# Exploring a minibinder's interface with a DUF1320 protein

The surface this binder covers is largely helical, mixing exposed hydrophobic side chains with polar and charged ones, and it takes in part of the target's C-terminal stretch. It belongs to a DUF1320 domain-containing protein from Nitrospirota.

Target sequence: MYITATDICAVIKEAAVIELTDDENTGSANVDFVNSAITQSDGVIDSYLATRYKLPLSLVPDVIKSVAVTLTVYNLYQRSSLEIDEKIKRAYTDAVSLLKDISKGAASLGLEERTTTSADLAESNKTTTDRVFTLDKLKGW

Starting minibinder, 64 residues: SLYDELEKIFLEMIEENEVPEEKVDSLLSMFKQAYDMNMSEDSDEEDIKQMLEISANLVERANQ

Predicted complex (target, then binder):
């Protein structure tokens, strides 16, 4: 968990959160949709960080919290059919770019990195071998 | 489509690693988002390789 629903409300107004989540017109934000968007953002961020970092992180850098807020807000807009404002799209593009750089090692968080051991290689080699074999099947594209 | 082929591979990863059924819907949602973040009409072999690495990480994390 990188952020909470409170962190989202600190970035966008409650009226916007209501508009993005209140499908039933109750007059209140749907906290379950906010939490689901957070959970999805957390899982996506973890999948990028796990390429290089031991998870959970020993501490969560502010930049990762910012990415989590950005992805969550974007996900709330995507589900809502509301037009996504250009500032939000730019923030999303920047957050995606940062996650890609971290996973490739072009940017560093300065935290404990994932180690590769003989046991880890045995588990990864099965999955990695399947991925390489699958990649060969896809070369026809 | 490329998405359909990568999704099929991801579903095979889910089955092979015995991911709990209650997590599958959320994993597919995360997979779709990761695909949208990484892949485009111009995607090459390196993009596919990265998408497969991210997919494997999603499955690995779900089993923890």
């Amino acid at each position: 968990m990188y952020i909470t629903a409170t962190d989202i409300c600190a970035v966008i107004k409650e009226a916007a959160v209501i508009e993005l989540t209140d499908d039933e017109n109750t007059g209140s934000a749907n906290v379950d949709f906010v939490n689901s968007a957070i959970t999805q953002s957390d899982g996506v961020i973890d999948s990028y960080l796990a390429t290089r970092y031991k998870l959970p992180l020993s501490l969560v850098p502010d930049v990762i919290k910012s990415v989590a807020v950005t992805l969550t807000v974007y996900n709330l807009y995507q589900r809502s059919s509301l037009e996504i404002d250009e500032k939000i799209k730019r923030a999303y593009t920047d957050a995606v770019s940062l996650l890609k750089d971290i996973s490739k090692g072009a940017a560093s968080l300065g935290l404990e990195e994932r180690t590769t051991t003989s046991a880890d290689l045995a588990e990864s080699n099965k999955t990695t071998t399947d991925r390489v074999f699958t990649l060969d099947k896809l070369k026809g594209w | 489509s490329l998405y359909d082929e990568l999704e099929k591979i991801f579903l095979e990863m889910i089955e092979e690693n015995e991911v709990p059924e209650e997590k599958v819907d959320s994993l597919l949602s995360m997979f779709k988002q990761a695909y949208d973040m990484n892949m485009s009409e111009d995607s090459d072999e390196e993009d596919i390789k990265q998408m497969l690495e991210i997919s494997a990480n999603l499955v690995e994390r779900a089993n923890q």

Initially, the binder's helix 2 lies against target Gln40, Val44 and Tyr48, helix 3 crosses target Ser47, and helix 1 faces the C-terminal stretch. All structures and outcomes here are computed rather than measured, with each effect judged by comparing the scores of predicted interfaces. Each variant makes one replacement in the parent, the best binder design so far.

## Asn38 to Gln

What does a longer amide do in helix 2?

Result: The variant is superior by the score, and Gln38 is carried forward. Both amides hydrogen-bond to target Tyr48, but glutamine gives up asparagine's packing against that residue, and binder Gln50 loses its bond to target Ser103. These contacts do not explain the gain.

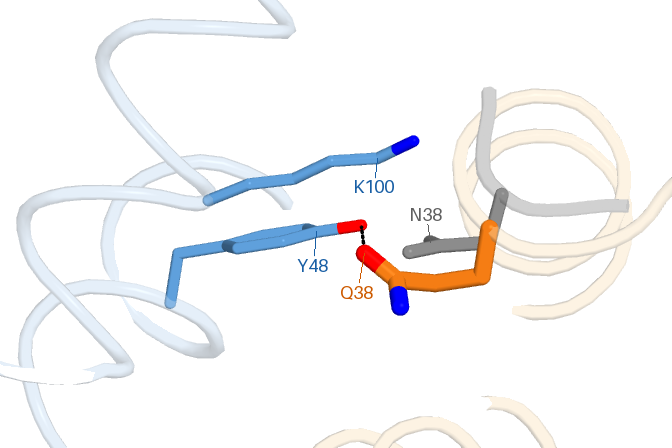
Asn38 (gray) to Gln (orange), with target Tyr48 and Lys100 in blue. Here and below, any dashes link polar atoms that lie close in one sampled model; the text goes by what most predictions agree on, which may be fewer bonds.

## Leu52 to Met

How does an unbranched hydrophobic side chain fare in helix 3?

Result: The score is about level, so Leu52 stays. In this parent the leucine has no consistent target partner. Methionine reaches target Val132 and the binder shifts position, to no net advantage.

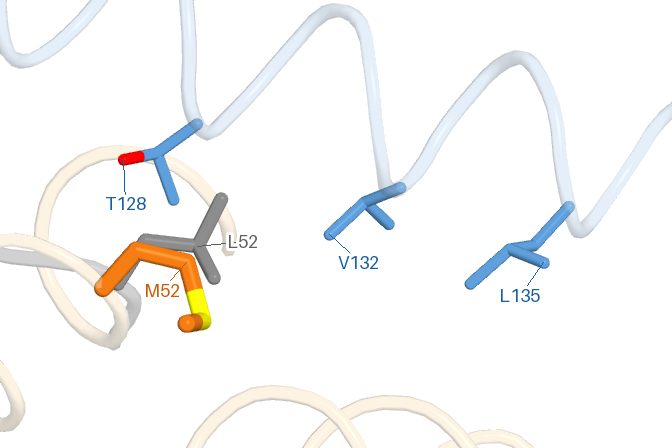
Leu52 to Met, with target Thr128, Val132 and Leu135.

## Met30 to Leu

What happens when a methionine in helix 2 becomes shorter and branched?

Result: Superior by the score, this variant becomes the parent. Methionine rests against target Thr39, Gln40, Gly43 and Val44, and leucine keeps all but Thr39. Binder Met37 now reaches target Tyr92 as binder Gln33 loses its hydrogen bond there, and binder Gln38 gains a backbone hydrogen bond to target Lys100. The less flexible leucine may sit better over the space that glycine leaves on the target helix.

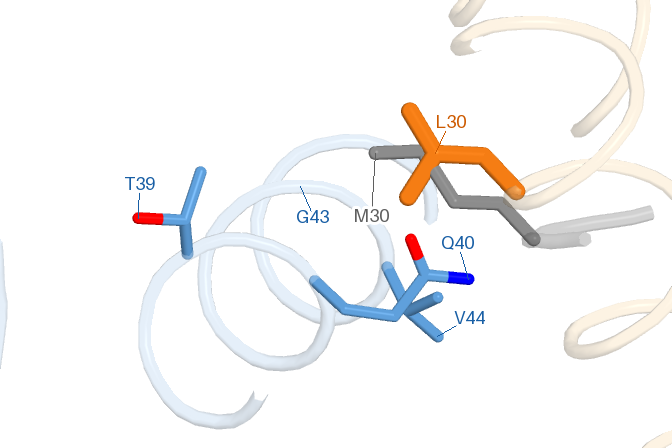
Met30 to Leu, with target Thr39, Gln40, Gly43 and Val44.

## Ile9 to Ala

Does trimming this helix 1 side chain matter?

Result: The score hardly moves, and Ile9 remains. Isoleucine only grazes target Thr128, and alanine is similarly marginal beside target Thr128, Arg131 and Val132. There seems to be little interface packing to lose.

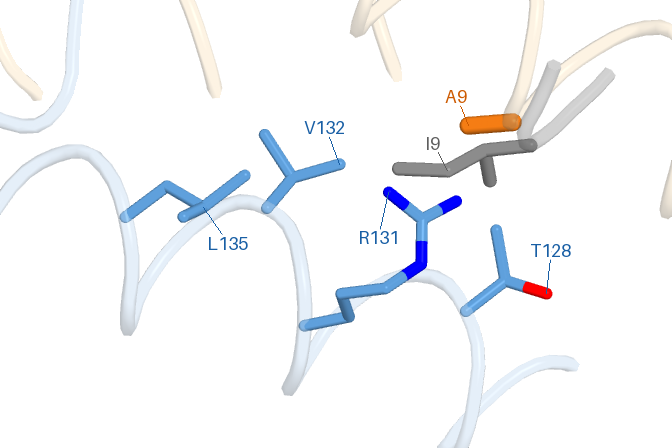
Ile9 to Ala, with target Thr128, Arg131 and Val132.

## Glu12 to Tyr

What if an aromatic ring replaces an acid in helix 1?

Result: The two designs are comparable by the score, and the parent stands. Glutamate's salt bridge to target Arg131 gives way to a hydrogen bond from tyrosine to target Asp130. Either the exchange is even or neither contact contributes much.

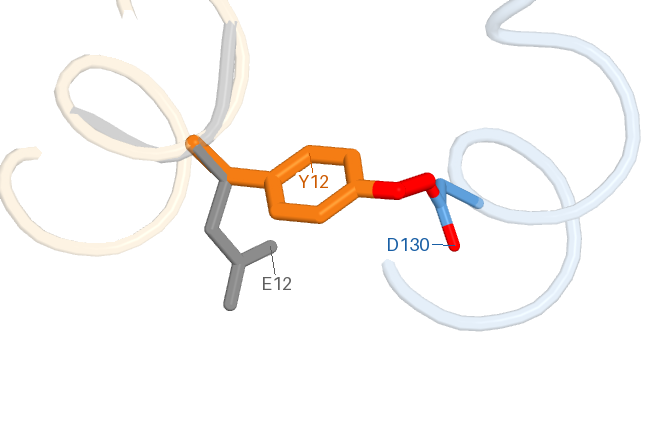
Glu12 to Tyr near target Asp130, with the parent overlaid on the variant's pose.

## Glu53 to Lys

How does the interface respond to a charge reversal in helix 3?

Result: The variant roughly ties with the parent and is not kept. Glutamate lies against target Ser118 and Ala119, whereas lysine meets target Asn125 in a shifted pose. New packing elsewhere, on target Thr129 and Val132, may offset contacts lost at target Tyr92, Lys100 and Ser118.

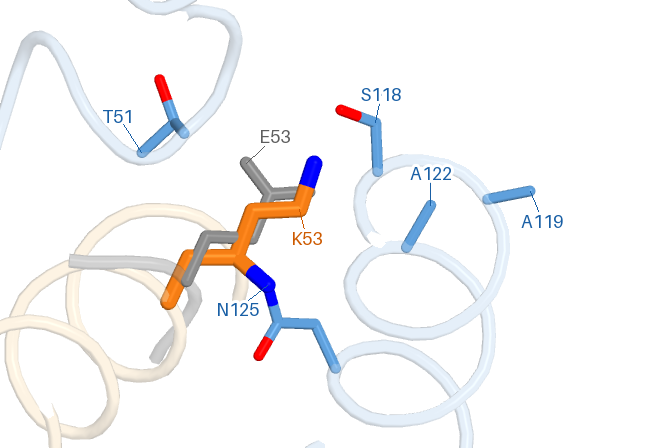
Glu53 to Lys, with target Ser118, Ala119 and Asn125.

## Gln38 to Ser

What does a small hydroxyl do in place of this helix 2 amide?

Result: By the score, little changes, so Gln38 stays. Serine still hydrogen-bonds to target Tyr48 but lacks glutamine's packing and backbone bond with target Lys100. Binder Ala34 adds a backbone bond to the same tyrosine, which may compensate. A long side chain is apparently unnecessary here.

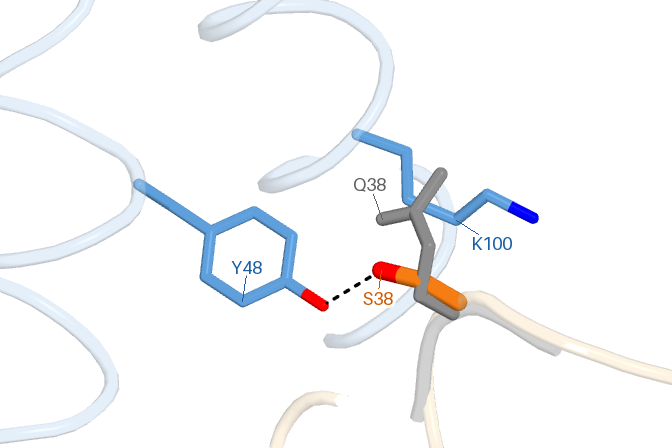
Gln38 to Ser, with target Tyr48 and Lys100.

## Glu5 to Phe

What comes of placing a hydrophobic ring early in helix 1?

Result: The variant is on a par with the parent, which is retained. Glutamate just brushes target Leu138, and phenylalanine finds no lasting contact. Having hydrophobic target residues nearby does not ensure that a ring will nestle among them.

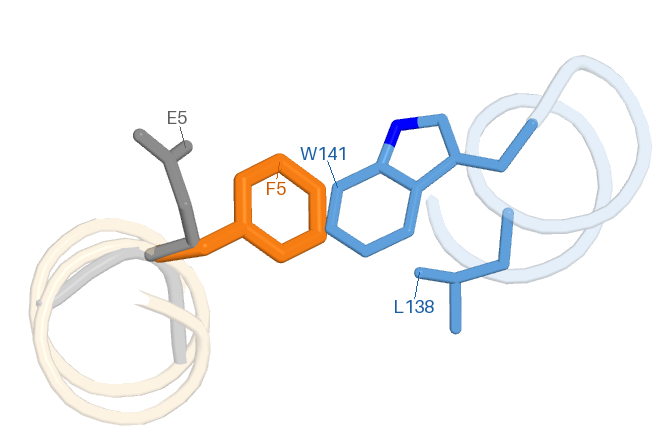
Glu5 to Phe near target Leu138 and Trp141, with the parent overlaid on the variant's pose.

## Glu12 to Gln

What if this helix 1 residue keeps its size but loses its charge?

Result: The score is essentially unchanged, and Glu12 stays. The salt bridge to target Arg131 disappears and glutamine finds no stable partner, suggesting that the bridge is dispensable. Surface ion pairs often add little because water competes for both charges.

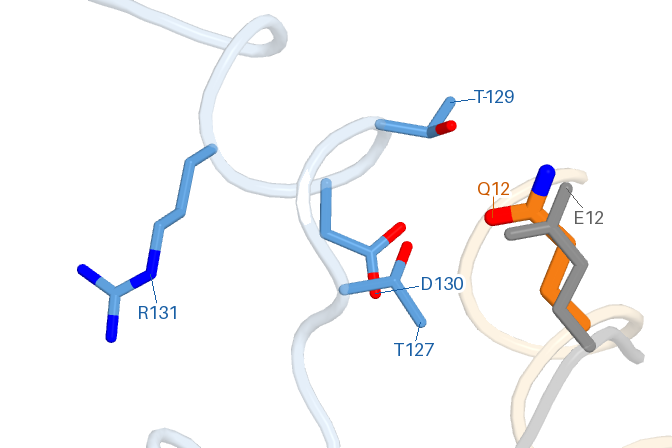
Glu12 to Gln, with target Asp130 and Arg131.

## Ile9 to Tyr

How does a large aromatic side chain fare at this helix 1 site?

Result: Neither design is clearly superior by the score, so Ile9 remains. A glancing contact with target Thr128 becomes one with target Asp130. With both alanine and tyrosine tolerated, this position probably lies outside any snug pocket on the target.

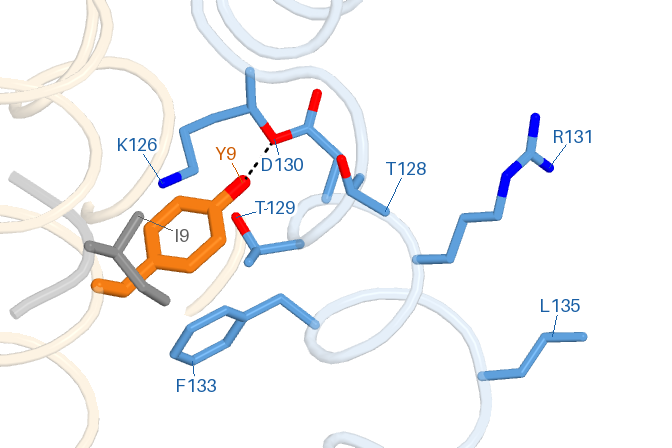
Ile9 to Tyr, with target Thr128, Asp130 and their neighbors.

## Asn17 to Asp

What follows when an amide in helix 1 becomes an acid?

Result: The variant is far inferior by the score and is dropped. Asparagine only skims target Asn125, yet with aspartate the binder cannot be placed reliably on the target. So faint a contact does not explain the loss. One possibility is that more negative charge beside binder Glu15, Glu16 and Glu18 unsettles the helix's end.

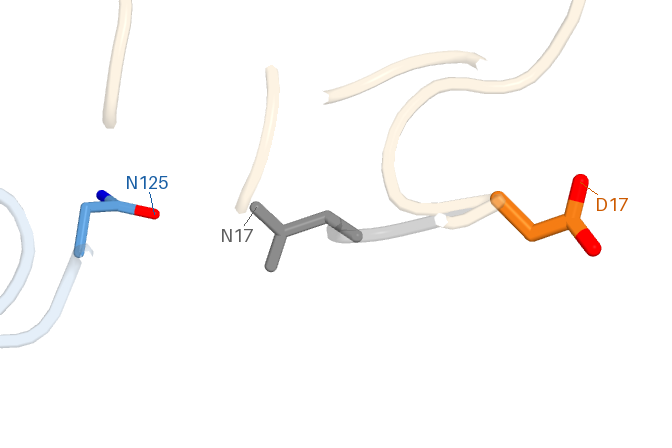
Asn17 to Asp near target Asn125, with the variant overlaid on the parent's pose.

## Ile54 to Asp

What does an acid do in place of this helix 3 hydrophobic residue?

Result: By the score it is greatly inferior, and Ile54 stays. Isoleucine presses against target Tyr48, while the aspartate variant yields no trustworthy arrangement of the complex. Aspartate would probably remove nonpolar packing and put a charge where water has limited access.

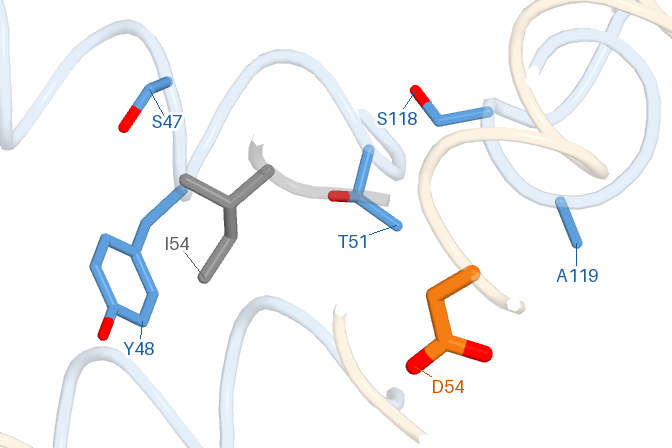
Ile54 to Asp near target Ser47, Tyr48 and Thr51, with the variant overlaid on the parent's pose.

## Glu5 to Ser

Does a small, neutral residue early in helix 1 make a difference?

Result: The variant scores much like the parent and is not adopted. Serine, like glutamate, makes only fleeting contact with target Leu138. Binder Leu2 now settles against that leucine, without evident benefit.

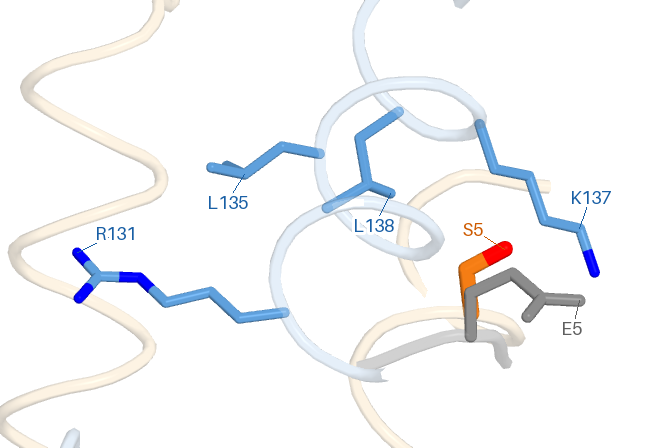
Glu5 to Ser, with target Leu135, Lys137 and Leu138.

## Glu12 to Asp

What if this helix 1 acid is shortened?

Result: The score holds about steady, as does the parent. Aspartate keeps the charge but loses the salt bridge to target Arg131, presumably for lack of reach. Tyrosine, glutamine and aspartate all forgo that bridge at no clear cost.

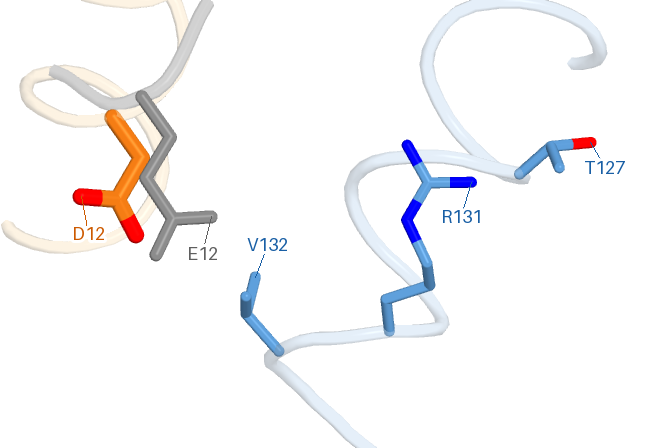
Glu12 to Asp, with target Thr127, Arg131 and Val132.

## Ser29 to Asp

How does a carboxylate compare with a hydroxyl in helix 2?

Result: They are about equal by the score, so Ser29 stays. Serine hydrogen-bonds to target Gln40 through both side chain and backbone. Aspartate keeps only the backbone bond, which appears to suffice.

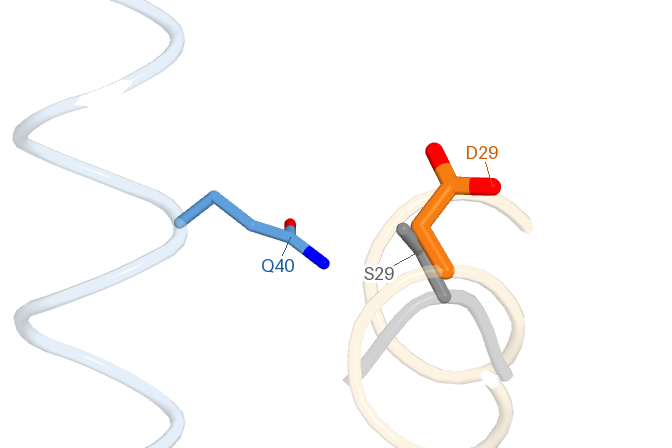
Ser29 to Asp, with target Gln40.

## Leu6 to Tyr

What happens when this helix 1 leucine becomes aromatic?

Result: No clear difference emerges in the score, and Leu6 is retained. Neither side chain engages the target consistently. Distant contacts rearrange, with binder Gln50 bonding to the backbone of target Lys100 and binder Leu30 leaving target Val44, to little overall effect.

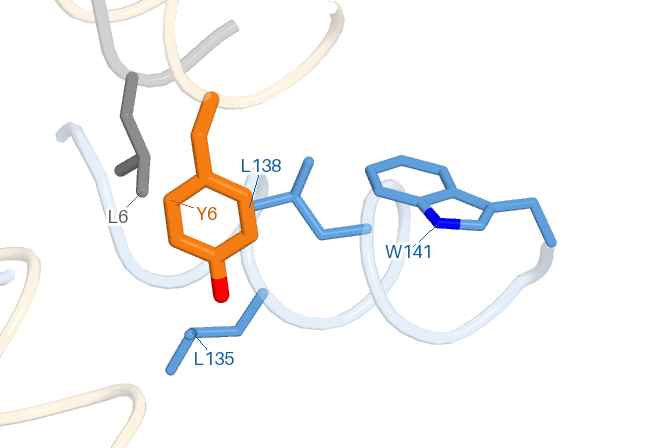
Leu6 to Tyr, with target Leu135, Leu138 and Trp141.

## Leu30 to Glu

How does a charged side chain fare at this helix 2 position?

Result: The score puts this variant far below the parent, so Leu30 stays. Glutamate touches the same target residues as leucine: Gln40, Gly43 and Val44. However, binder Ser29 loses its hydrogen bonds to target Gln40, and binder Met37 leaves target Tyr92. A patch that accommodates methionine and leucine probably offers a carboxylate little in return for shedding water.

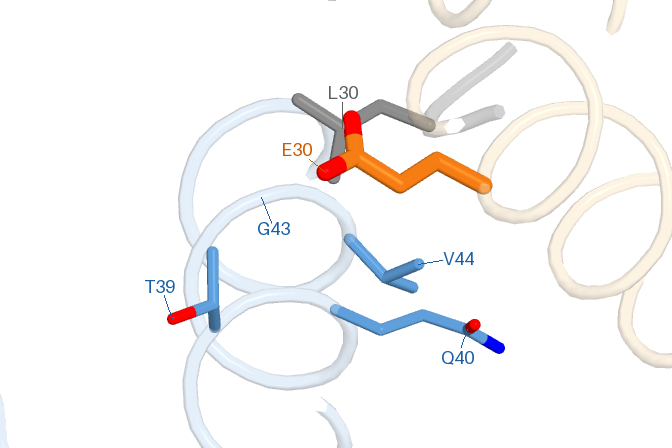
Leu30 to Glu, with target Gln40, Gly43 and Val44.

## Ser29 to Phe

What does a phenyl ring do in place of this helix 2 serine?

Result: Phenylalanine is inferior by a wide margin in the score and is set aside. It lies against target Gln40, but serine's side-chain and backbone hydrogen bonds are gone, as is binder Gln33's bond to the same residue. Since aspartate is tolerated, the likely cause is bulk disrupting the polar contacts here.

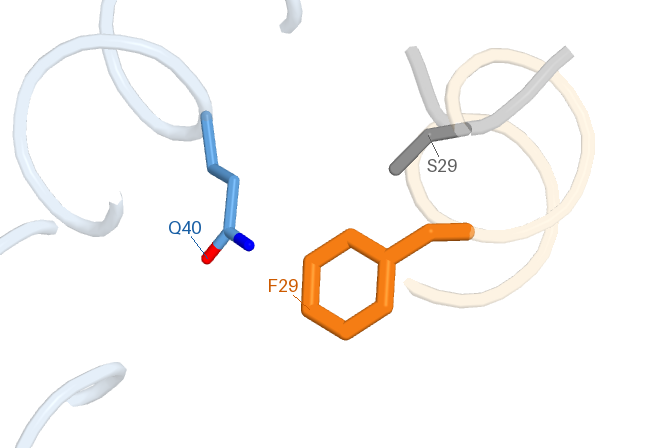
Ser29 to Phe, with target Gln40.

## Ser29 to Ala

What if the same serine simply loses its hydroxyl?

Result: The variant is about even with the parent by the score, and Ser29 remains. Alanine, like aspartate, gives up the side-chain bond to target Gln40 and preserves the backbone one. This supports the idea that modest size matters more than the hydroxyl.

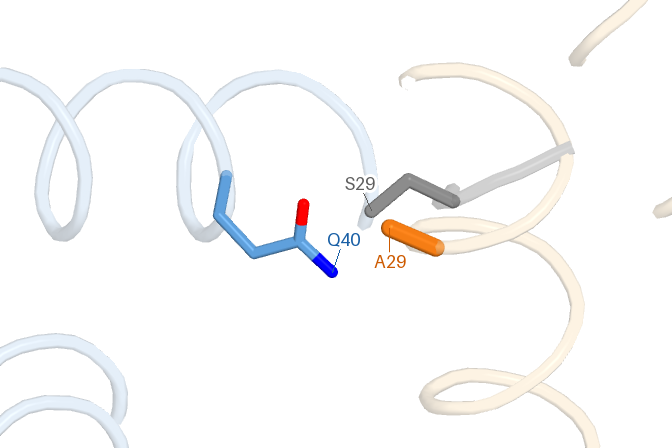
Ser29 to Ala, with target Gln40.

## What this target wants from a binder

The best design combines Asn38 to Gln with Met30 to Leu. It is far superior to the start by the score, and its interface is predicted with confidence.

Final sequence: SLYDELEKIFLEMIEENEVPEEKVDSLLSLFKQAYDMQMSEDSDEEDIKQMLEISANLVERANQ

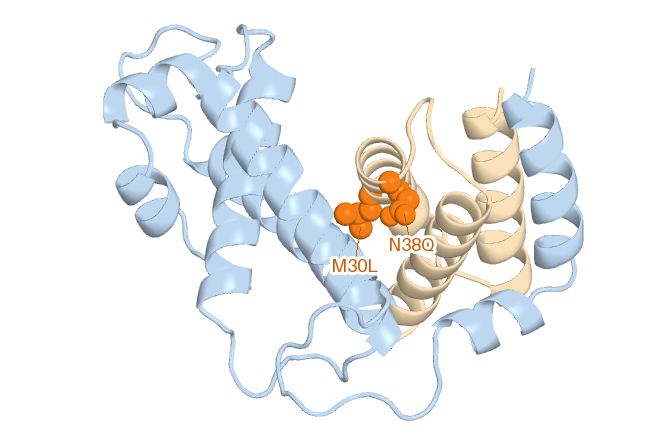
The final complex, with the target pale blue, the binder pale orange and the replaced side chains, Leu30 and Gln38, as orange spheres.

The predictions favor a hydrophobic center on binder helices 2 and 3: leucine at position 30 over target Gly43 and Val44, and a nonpolar residue such as isoleucine at 54 against target Tyr48. Binder Met37 also fills this region, touching target Val44, Tyr48, Leu71, Tyr92 and Val96, though no variant tests it.

Around that center, they favor polar contacts. Binder position 29 suits a small residue that preserves the backbone bond to target Gln40, and position 38 suits glutamine or serine bonding to target Tyr48. Also modelled, but untested, are hydrogen bonds from binder Gln33 to target Gln40 and Asn75 and from binder Asn57 to target Ser47, Thr51 and Ser118. The same goes for salt bridges from binder Glu60 and Arg61 to target Arg114 and Asp46, respectively.

Binder positions 5, 6, 9, 12, 52 and 53 tolerate the replacements tried without gaining from them. The predictions argue against acids at hydrophobic positions 30 and 54, a bulky ring at 29, and aspartate at 17.